# Antibody replacements against a Bacillales sigma-24 subunit

The target is an ECF-subfamily sigma-24 subunit of RNA polymerase from Bacillales, one of the factors that direct bacterial transcription to particular promoters. Its modelled binding site spans helices and adjoining loops, with a mix of basic, polar and hydrophobic side chains.

Target sequence: MGVCSFDKEAGTKRLETRYMLNTEEGVESLLKDVNKIRETAYTRGDMASIDLLVDLRHAIDKSGMTQKQRLAIELLYYKDLSVINVASIMNCDISTVSRHRKAGLKHITKIFTKWEYV

Starting antibody Fv: VH: EVQLVQSGAEVKKPGASVKVSCKASGYTFTSYDIHWVRQAPGQGLEWIGGIHPSDGDAKYRQKFQGRVTMTADTSTSTVYMELSSLRSEDTAVYYCARENYLIVEGGFVFTLDVWGQGTLVTVSS VL: DVQVTQSPSSLSASVGDRVTITCRSSQSLLKVDGANALSWYLHKPGKAPQLLIYEASNRASGVPDRFSGSGSGTDFTLTISSLQPEDFATYYCMQQYSYTITFGQGTKVEIK

Backbone model:
């Protein structure tokens, strides 16, 4: 029990330290890399990266963010769309997209902090 | 069950104001935008505006700018629509409706998936 | 504002008839992600409107298979393949391409 838990958490702590997941800037860095990490993680069987991507998805799904905040995160980082296109899809201006993005990052950061990342 | 329950019918004179409430239950109130839509007698549906309850950001159809105000009270999970300087043509049934987005192949769309029962506002001289 | 115009404004039909309603937009409703920002609603007197079709052709949960939607860009169609007694109502198309929502003027489907 303890040995298996320690090994998994040790791998997760290396990755969360790389991205500094207790900060909004760190969470955004992970999100900016999410598609690249997904491609290489599945190709190489990198279980620590796969686990982090799963935890990121769970943090997004379990956060208290609004529908609009979640949509901004999905379109900007998973769909990798320009802010202009995201604003068009979301029926709002660019500054509103930025506010939703920032609020979404705060929610995710709060979840990672609660889960004791970093 | 997701529900929107509106306040009761109102009778007003021209020049007065009306404030209609819409109480949400069965879901996380702040997560979804609320829109207001009206139907005048013998007419179709007309969008008035919408509000994001989490931060109170509201957008109004240009026709109503300066006469409508939408607010949200997160402590009671209630949205309000206030329409001022009432005219006889403002006589209508007023609906609140919840906006939701849906994932379709390749994209996202917004719908009004849950509606309140409607509030009749009558403006008569 | 983006305008949507329905045709016809009303029609009379019998149970079992095939009914077609059209909606034309003043500009393309095809969003940059490939989704059409057009929905169809049913409205009966004394009741709240009900979502039928979203993204031009997707049936909402619980909507019978006799309802279908088609079209893209500026021209859209709602079809009821075999009209039932509960289908006598007013039907609206709705667009949300930009900040504003616009409804068509409605199509009243009446019993013949």
């Amino acid at each position: 029990m303890g040995v298996c838990s320690f090994d998994k958490e040790a791998g997760t702590k290396r990755l969360e330290t790389r991205y500094m997941l207790n900060t909004e800037e760190g969470v955004e860095s992970l999100l900016k890399d999410v598609n690249k990490i997904r491609e290489t993680a599945y190709t190489r069987g990198d279980m620590a990266s796969i686990d982090l991507l799963v935890d990121l998805r769970h943090a997004i799904d379990k956060s208290g963010m609004t529908q609009k905040q979640r949509l901004a995160i999905e379109l900007l980082y998973y769909k990798d769309l320009s802010v202009i296109n995201v604003a068009s899809i979301m029926n709002c201006d660019i500054s509103t997209v930025s506010r939703h993005r920032k609020a979404g990052l705060k929610h995710i950061t709060k979840i990672f902090t609660k889960w004791e990342y970093v | 069950e997701v529900q929107l329950v509106q306040s009761g019918a109102e009778v007003k004179k021209p020049g007065a104001s009306v404030k209609v409430s819409c109480k949400a239950s069965g879901y996380t109130f702040t997560s979804y935008d609320i829109h207001w839509v009206r139907q005048a007698p013998g007419q179709g549906l007309e969008w008035i505006g919408g509000i994001h309850p989490s931060d109170g950001d509201a957008k109004y159809r240009q026709k109503f700018q300066g006469r409508v105000t939408m607010t949200a009270d997160t402590s009671t999970s209630t949205v309000y629509m206030e329409l001022s300087s009432l005219r006889s043509e403002d006589t209508a049934v007023y609906y609140c409706a919840r906006e939701n987005y849906l994932i379709v192949e390749g994209g996202f769309v917004f719908t009004l998936d849950v509606w309140g029962q409607g509030t009749l506002v009558t403006v008569s001289s | 504002d983006v305008q949507v115009t329905q045709s016809p404004s009303s029609l009379s039909a019998s149970v079992g008839d095939r009914v077609t309603i059209t909606c034309r937009s003043s500009q393309s409703l095809l969003k940059v992600d490939g989704a059409n920002a057009l929905s169809w609603y049913l409205h009966k007197p004394g009741k709240a409107p009900q979502l039928l079709i979203y993204e031009a052709s997707n049936r909402a949960s619980g909507v019978p298979d006799r309802f279908s939607g088609s079209g893209s860009g500026t021209d859209f169609t709602l079809t009821i393949s075999s009209l039932q007694p509960e289908d006598f109502a007013t039907y609206y198309c709705m667009q949300q391409y930009s900040y504003t929502i616009t409804f068509g003027q409605g199509t009243k489907v009446e019993i013949k």

All structures and binding effects described here were predicted, and none was measured. Numbering runs sequentially along each chain and follows no antibody scheme.

In the starting design, the heavy chain faced target Q67, K68, L71 and R99, while the light chain lay against the stretch from target N85 to C92. Each new design was made from the best design so far and compared with it.

## Heavy-chain E99Y/Y101R

Predicted affinity fell sharply with heavy-chain E99Y/Y101R. The glutamate had formed a salt bridge with target K68, and the original tyrosine had rested against target Q67 and L71. The variant could not be placed reliably, so its contacts are unknown. Removing an acid and adding a base near a lysine may have been unfavorable.

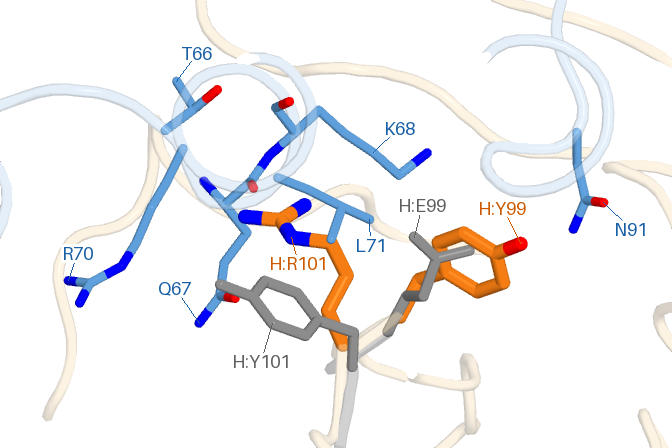
Heavy-chain E99Y/Y101R laid onto the earlier pose near target Q67, K68 and L71, with old side chains gray, new ones orange and target residues blue. Throughout, dashed lines are the polar contacts of just the one model drawn; only those that persist from model to model count as bonds in the text.

## Heavy-chain Y101L

Heavy-chain Y101L raised predicted affinity by a large margin and gave the best design so far. Leucine kept the tyrosine's contacts with target Q67 and L71 and added a backbone hydrogen bond to Q67, although light-chain Y99 stopped packing against target N91. A smaller hydrophobic side chain may have let the loop settle more comfortably while still covering L71.

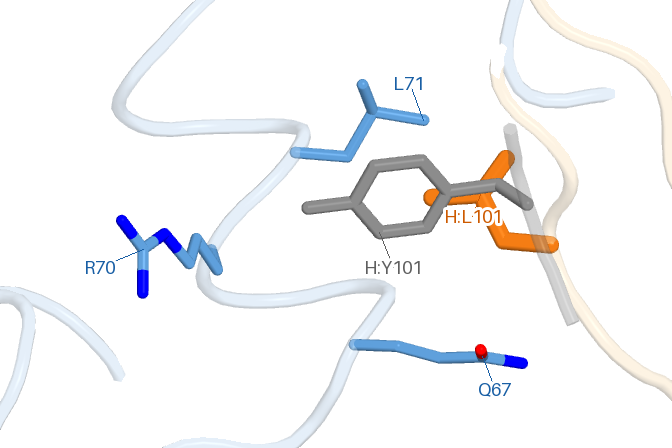
Heavy-chain Y101L beside target Q67, R70 and L71.

## Heavy-chain H52Q/L101K

The heavy-chain pair H52Q/L101K was predicted to be very harmful, and the antibody adopted a different pose. Position 52 left target T66 and H100 to hydrogen-bond with S82 and N85, while position 101 moved from target Q67 and L71 to I89. Lysine plausibly suited the leucine's partly hydrophobic setting poorly, but neither replacement was tested alone.

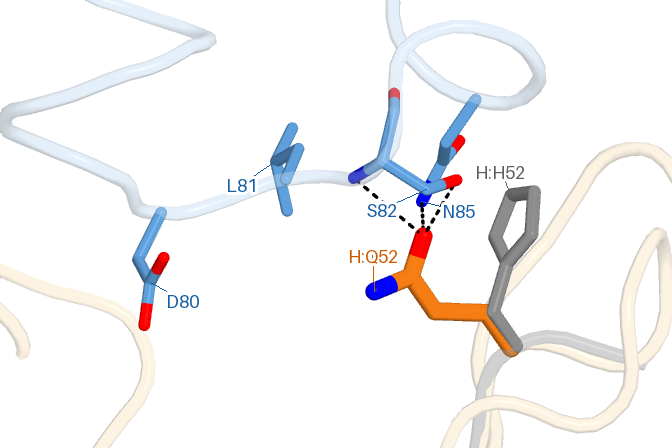
Heavy-chain H52Q near target S82 and N85, with the old binder laid onto the new pose.

## Heavy-chain D57E and light-chain Y99P

Combining heavy-chain D57E with light-chain Y99P left predicted affinity about level, and the pair was not kept. The longer acid preserved the salt bridge to target R99 and also lay against that residue. Proline, which has no backbone NH, exchanged a backbone hydrogen bond with target N91 for a packing contact.

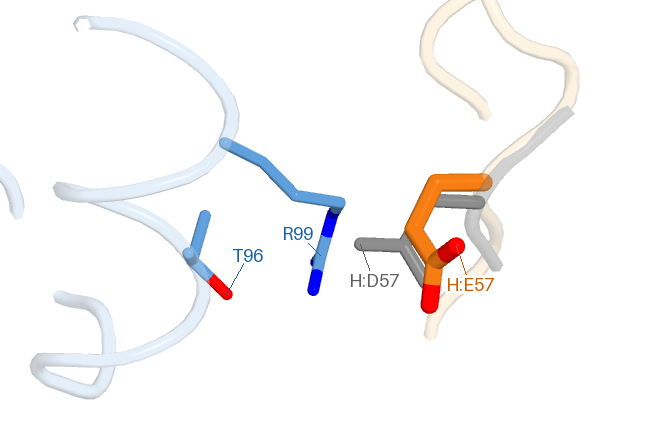
Heavy-chain D57E with target T96 and R99.

## Heavy-chain H52D and light-chain Y99P

Predicted affinity rose with heavy-chain H52D and light-chain Y99P, and both were carried forward. The histidine had touched target T66 and H100, whereas the aspartate formed a salt bridge with target R99. Heavy-chain D55 gained a bridge to the same arginine, joining D57. The proline gave up the tyrosine's backbone bond to target N91 and sat against C92.

An arginine's broad, positively charged end can engage several acids, so this cluster is a plausible source of the gain. H52D was not tested alone, however.

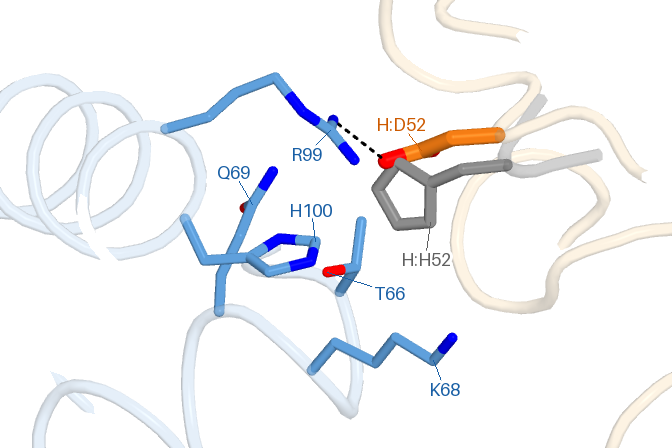
Heavy-chain H52D among target T66, K68, R99 and H100.

## Heavy-chain S54L

On its own, heavy-chain S54L caused a steep fall in predicted affinity. Serine and leucine both only grazed target T66 and Q69, and light-chain V32 lost contact with target S88. A greasy side chain may be unwelcome beside these polar residues, but the contacts do not explain so large a drop.

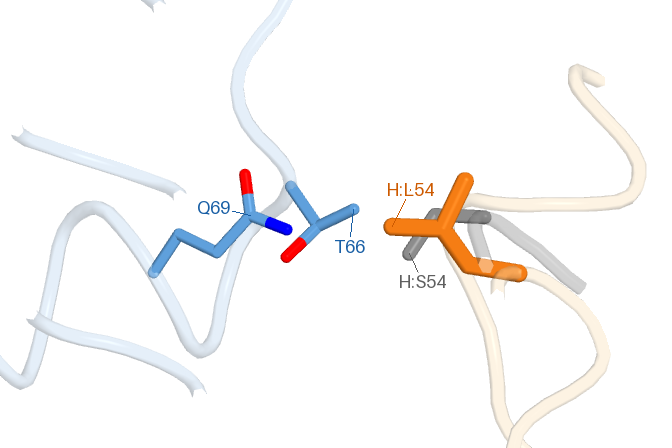
Heavy-chain S54L next to target T66 and Q69.

## Heavy-chain D55N and light-chain D33S

Together, heavy-chain D55N and light-chain D33S were predicted to be strongly harmful. The neutral asparagine lost the salt bridge to target R99, and the bridge from heavy-chain D52 disappeared too. The light-chain serine still touched target I89, as the aspartate had. Disruption of the acidic cluster seems the likelier cause, though the effects were not separated.

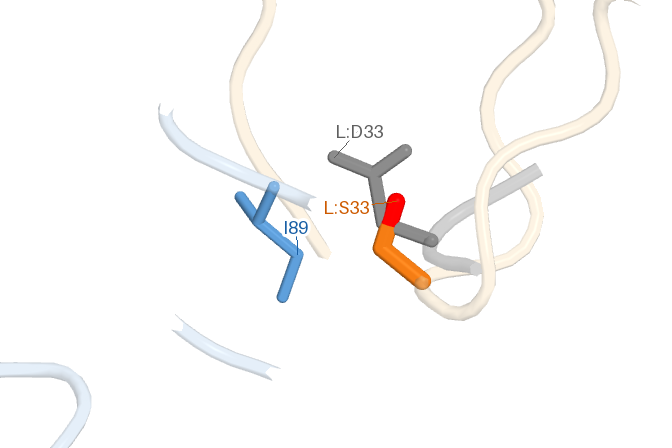
Light-chain D33S beside target I89.

## Heavy-chain D57P and light-chain V32S

The design carrying heavy-chain D57P and light-chain V32S had lower predicted affinity. Proline stayed against target R99 but could not form a salt bridge, and heavy-chain D55 lost its bridge as well. Serine scarcely reached target N85, S88 and I89, which valine had covered. Lost charge pairing, lost packing or both could account for the fall.

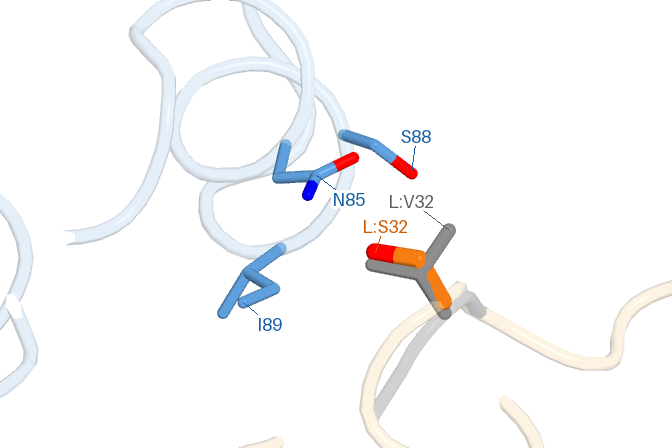
Light-chain V32S with target N85, S88 and I89.

## Heavy-chain F110I

Heavy-chain F110I was predicted to be harmful. Phenylalanine had lain against target K68 and M90, while isoleucine met N91 instead. Target Q67 also lost its packing with heavy-chain Y32 and its backbone hydrogen bonds from heavy-chain E99 and L101. The flat ring may therefore have helped position the surrounding loop.

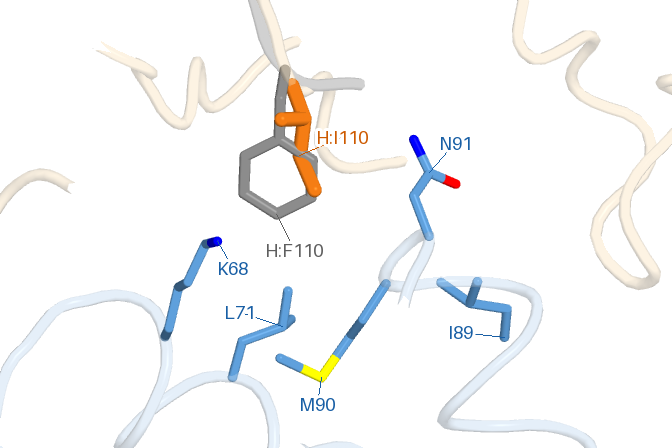
Heavy-chain F110I near target K68, M90 and N91.

## Heavy-chain F110W and light-chain Q96H

Predicted affinity fell when heavy-chain F110W was paired with light-chain Q96H. Like isoleucine, tryptophan left target K68 and M90 for N91, and some contacts with target Q67 were lost. The histidine hydrogen-bonded to N91 in place of the glutamine's backbone bond. Aromatic character alone may be insufficient at heavy-chain 110, although the light-chain replacement could share the blame.

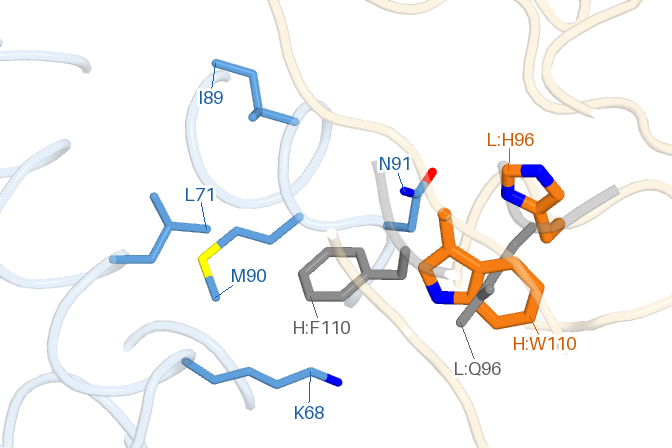
Heavy-chain F110W and light-chain Q96H around target K68, M90 and N91.

## Light-chain V32L

Light-chain V32L was predicted to be harmless, but it brought no clear gain and valine stayed. Leucine retained the contacts with target N85 and I89 while dropping S88, and some packing elsewhere was lost, including heavy-chain F110 against target M90. The position appeared to tolerate a somewhat larger hydrophobic residue.

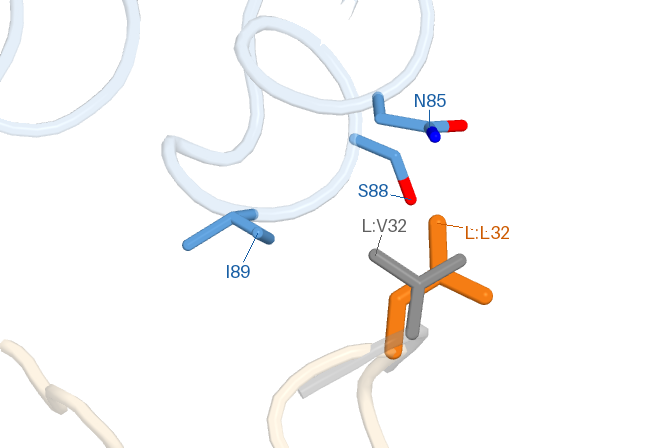
Light-chain V32L alongside target N85, S88 and I89.

## Heavy-chain S31D and light-chain K31S

With heavy-chain S31D and light-chain K31S, predicted affinity fell a long way. The heavy-chain aspartate kept the backbone-to-backbone hydrogen bond with target Q67. The light-chain lysine had donated a hydrogen bond to the backbone of target I89, but serine made no lasting contact, and heavy-chain F108 also parted from I89. Serine was probably too short to stand in for lysine, though a cost from the new acid cannot be excluded.

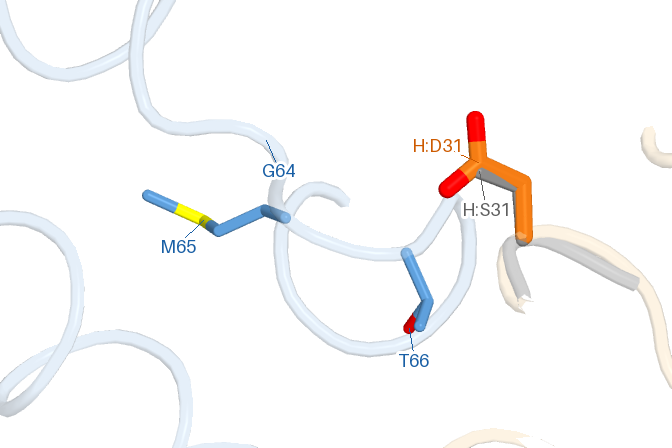
Heavy-chain S31D near target G64, M65 and T66.

## Heavy-chain S31Y/F108Y

Heavy-chain S31Y/F108Y was predicted to be helpful and became part of the best design so far. Y31 preserved the backbone bond to target Q67 and added packing along the target loop at G64, M65 and T66. Y108 kept the phenylalanine's contacts with target L71 and I89 and also reached L75. Broader surface coverage probably helped, but the credit cannot be divided between the tyrosines.

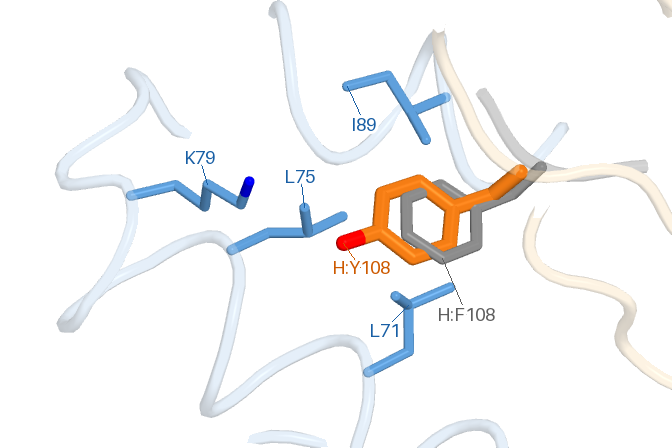
Heavy-chain F108Y with target L71, L75, K79 and I89.

## Heavy-chain S54P

The replacement S54P in the heavy chain lowered predicted affinity. Proline rested against target T66, where serine had only brushed T66 and Q69. That closer contact does not explain the loss. Proline may have constrained the loop unfavorably, or the serine's polar character may have mattered.

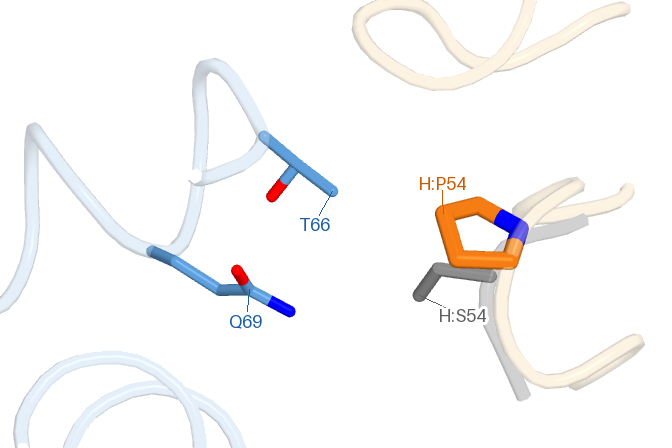
Heavy-chain S54P beside target T66 and Q69.

## Heavy-chain S54Q/N100S

Predicted affinity hardly moved with heavy-chain S54Q/N100S, so neither replacement was retained. Reaching farther than serine, glutamine touched target T66 and hydrogen-bonded to target Q69, H107 and the G64 backbone. Heavy-chain position 100 remained at the fringe of target Q67. The new bonds may only have repaid the cost of taking polar groups out of water, or N100S may have offset a gain.

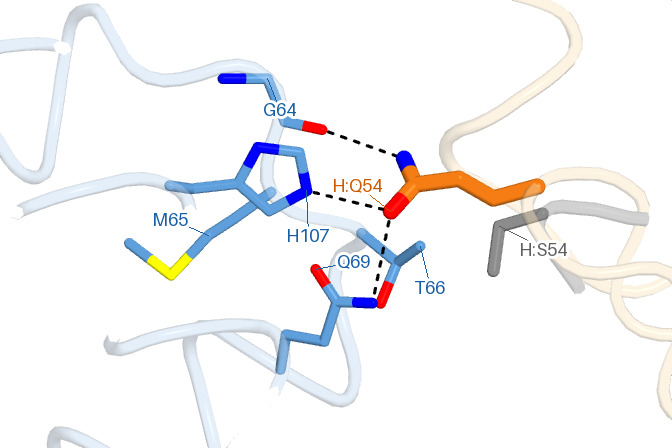
Heavy-chain S54Q among target G64, T66, Q69 and H107.

## Light-chain K31Y/D33N

A large fall in predicted affinity followed light-chain K31Y/D33N. Tyrosine leaned against target S88 and I89 but lacked the lysine's hydrogen bond to the I89 backbone, and asparagine lost the aspartate's contact with I89. Every design that replaced light-chain K31 or D33 fared badly, which suggests that these charged residues mattered, although neither was changed alone.

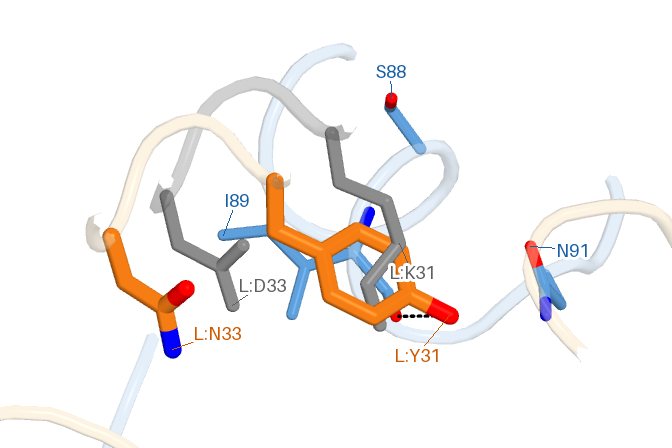
Light-chain K31Y/D33N near target S88, I89 and N91.

## Heavy-chain K59H

Heavy-chain K59H left predicted affinity essentially unchanged and was not adopted. Lysine had only skimmed target T96, and histidine made no consistent contact. This edge position seemed to contribute little with either side chain.

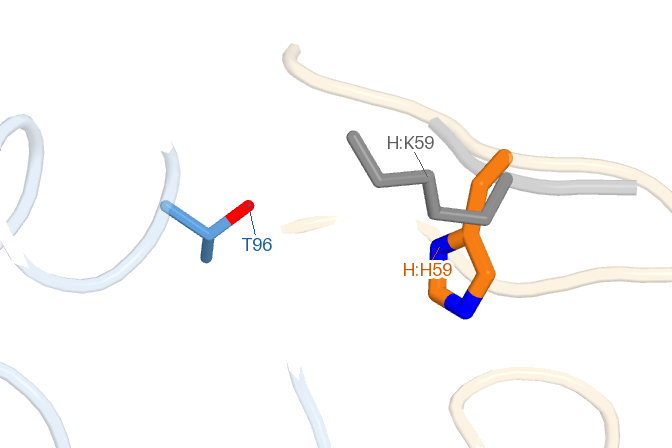
Heavy-chain K59H and target T96.

## The resulting design

The best design overall combined heavy-chain S31Y/H52D/Y101L/F108Y with light-chain Y99P. Its predicted affinity was far higher than that of the start, and its interface was modelled with confidence.

Final sequence: VH: EVQLVQSGAEVKKPGASVKVSCKASGYTFTYYDIHWVRQAPGQGLEWIGGIDPSDGDAKYRQKFQGRVTMTADTSTSTVYMELSSLRSEDTAVYYCARENLLIVEGGYVFTLDVWGQGTLVTVSS VL: DVQVTQSPSSLSASVGDRVTITCRSSQSLLKVDGANALSWYLHKPGKAPQLLIYEASNRASGVPDRFSGSGSGTDFTLTISSLQPEDFATYYCMQQYSPTITFGQGTKVEIK

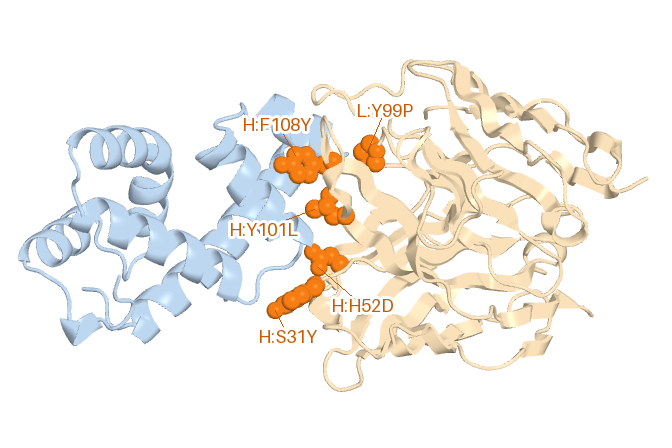
The whole final complex, with the target pale blue, the binder pale orange and side chains that differ from the start shown as orange spheres.

## What this target wants from a binder

The predictions favor acids facing the target's basic residues: heavy-chain D33 and E99 at target K68, and heavy-chain D52, D55 and D57 around target R99. They also favor well-fitted hydrophobic side chains nearby. Leucine did far better than tyrosine at heavy-chain 101, against target Q67 and L71, and phenylalanine was the best residue tried at heavy-chain 110, against target K68 and M90. Tyrosines at heavy-chain 31 and 108 were favored as a pair, extending coverage to the target's G64 to T66 loop and to L75.

On the light chain, the favored arrangement has K31 reaching the backbone of target I89, with valine or leucine at 32 and aspartate at 33 lying against that residue. Light-chain Q96 and P99 complete the interface around target N91 and C92.

The predictions argue against stripping acids from around target K68 and R99, placing a positive charge at heavy-chain 101 or replacing light-chain K31, though that evidence comes from paired replacements. Heavy-chain 54 appears best kept polar, since leucine and proline were each predicted to be harmful there even though serine hardly met the target.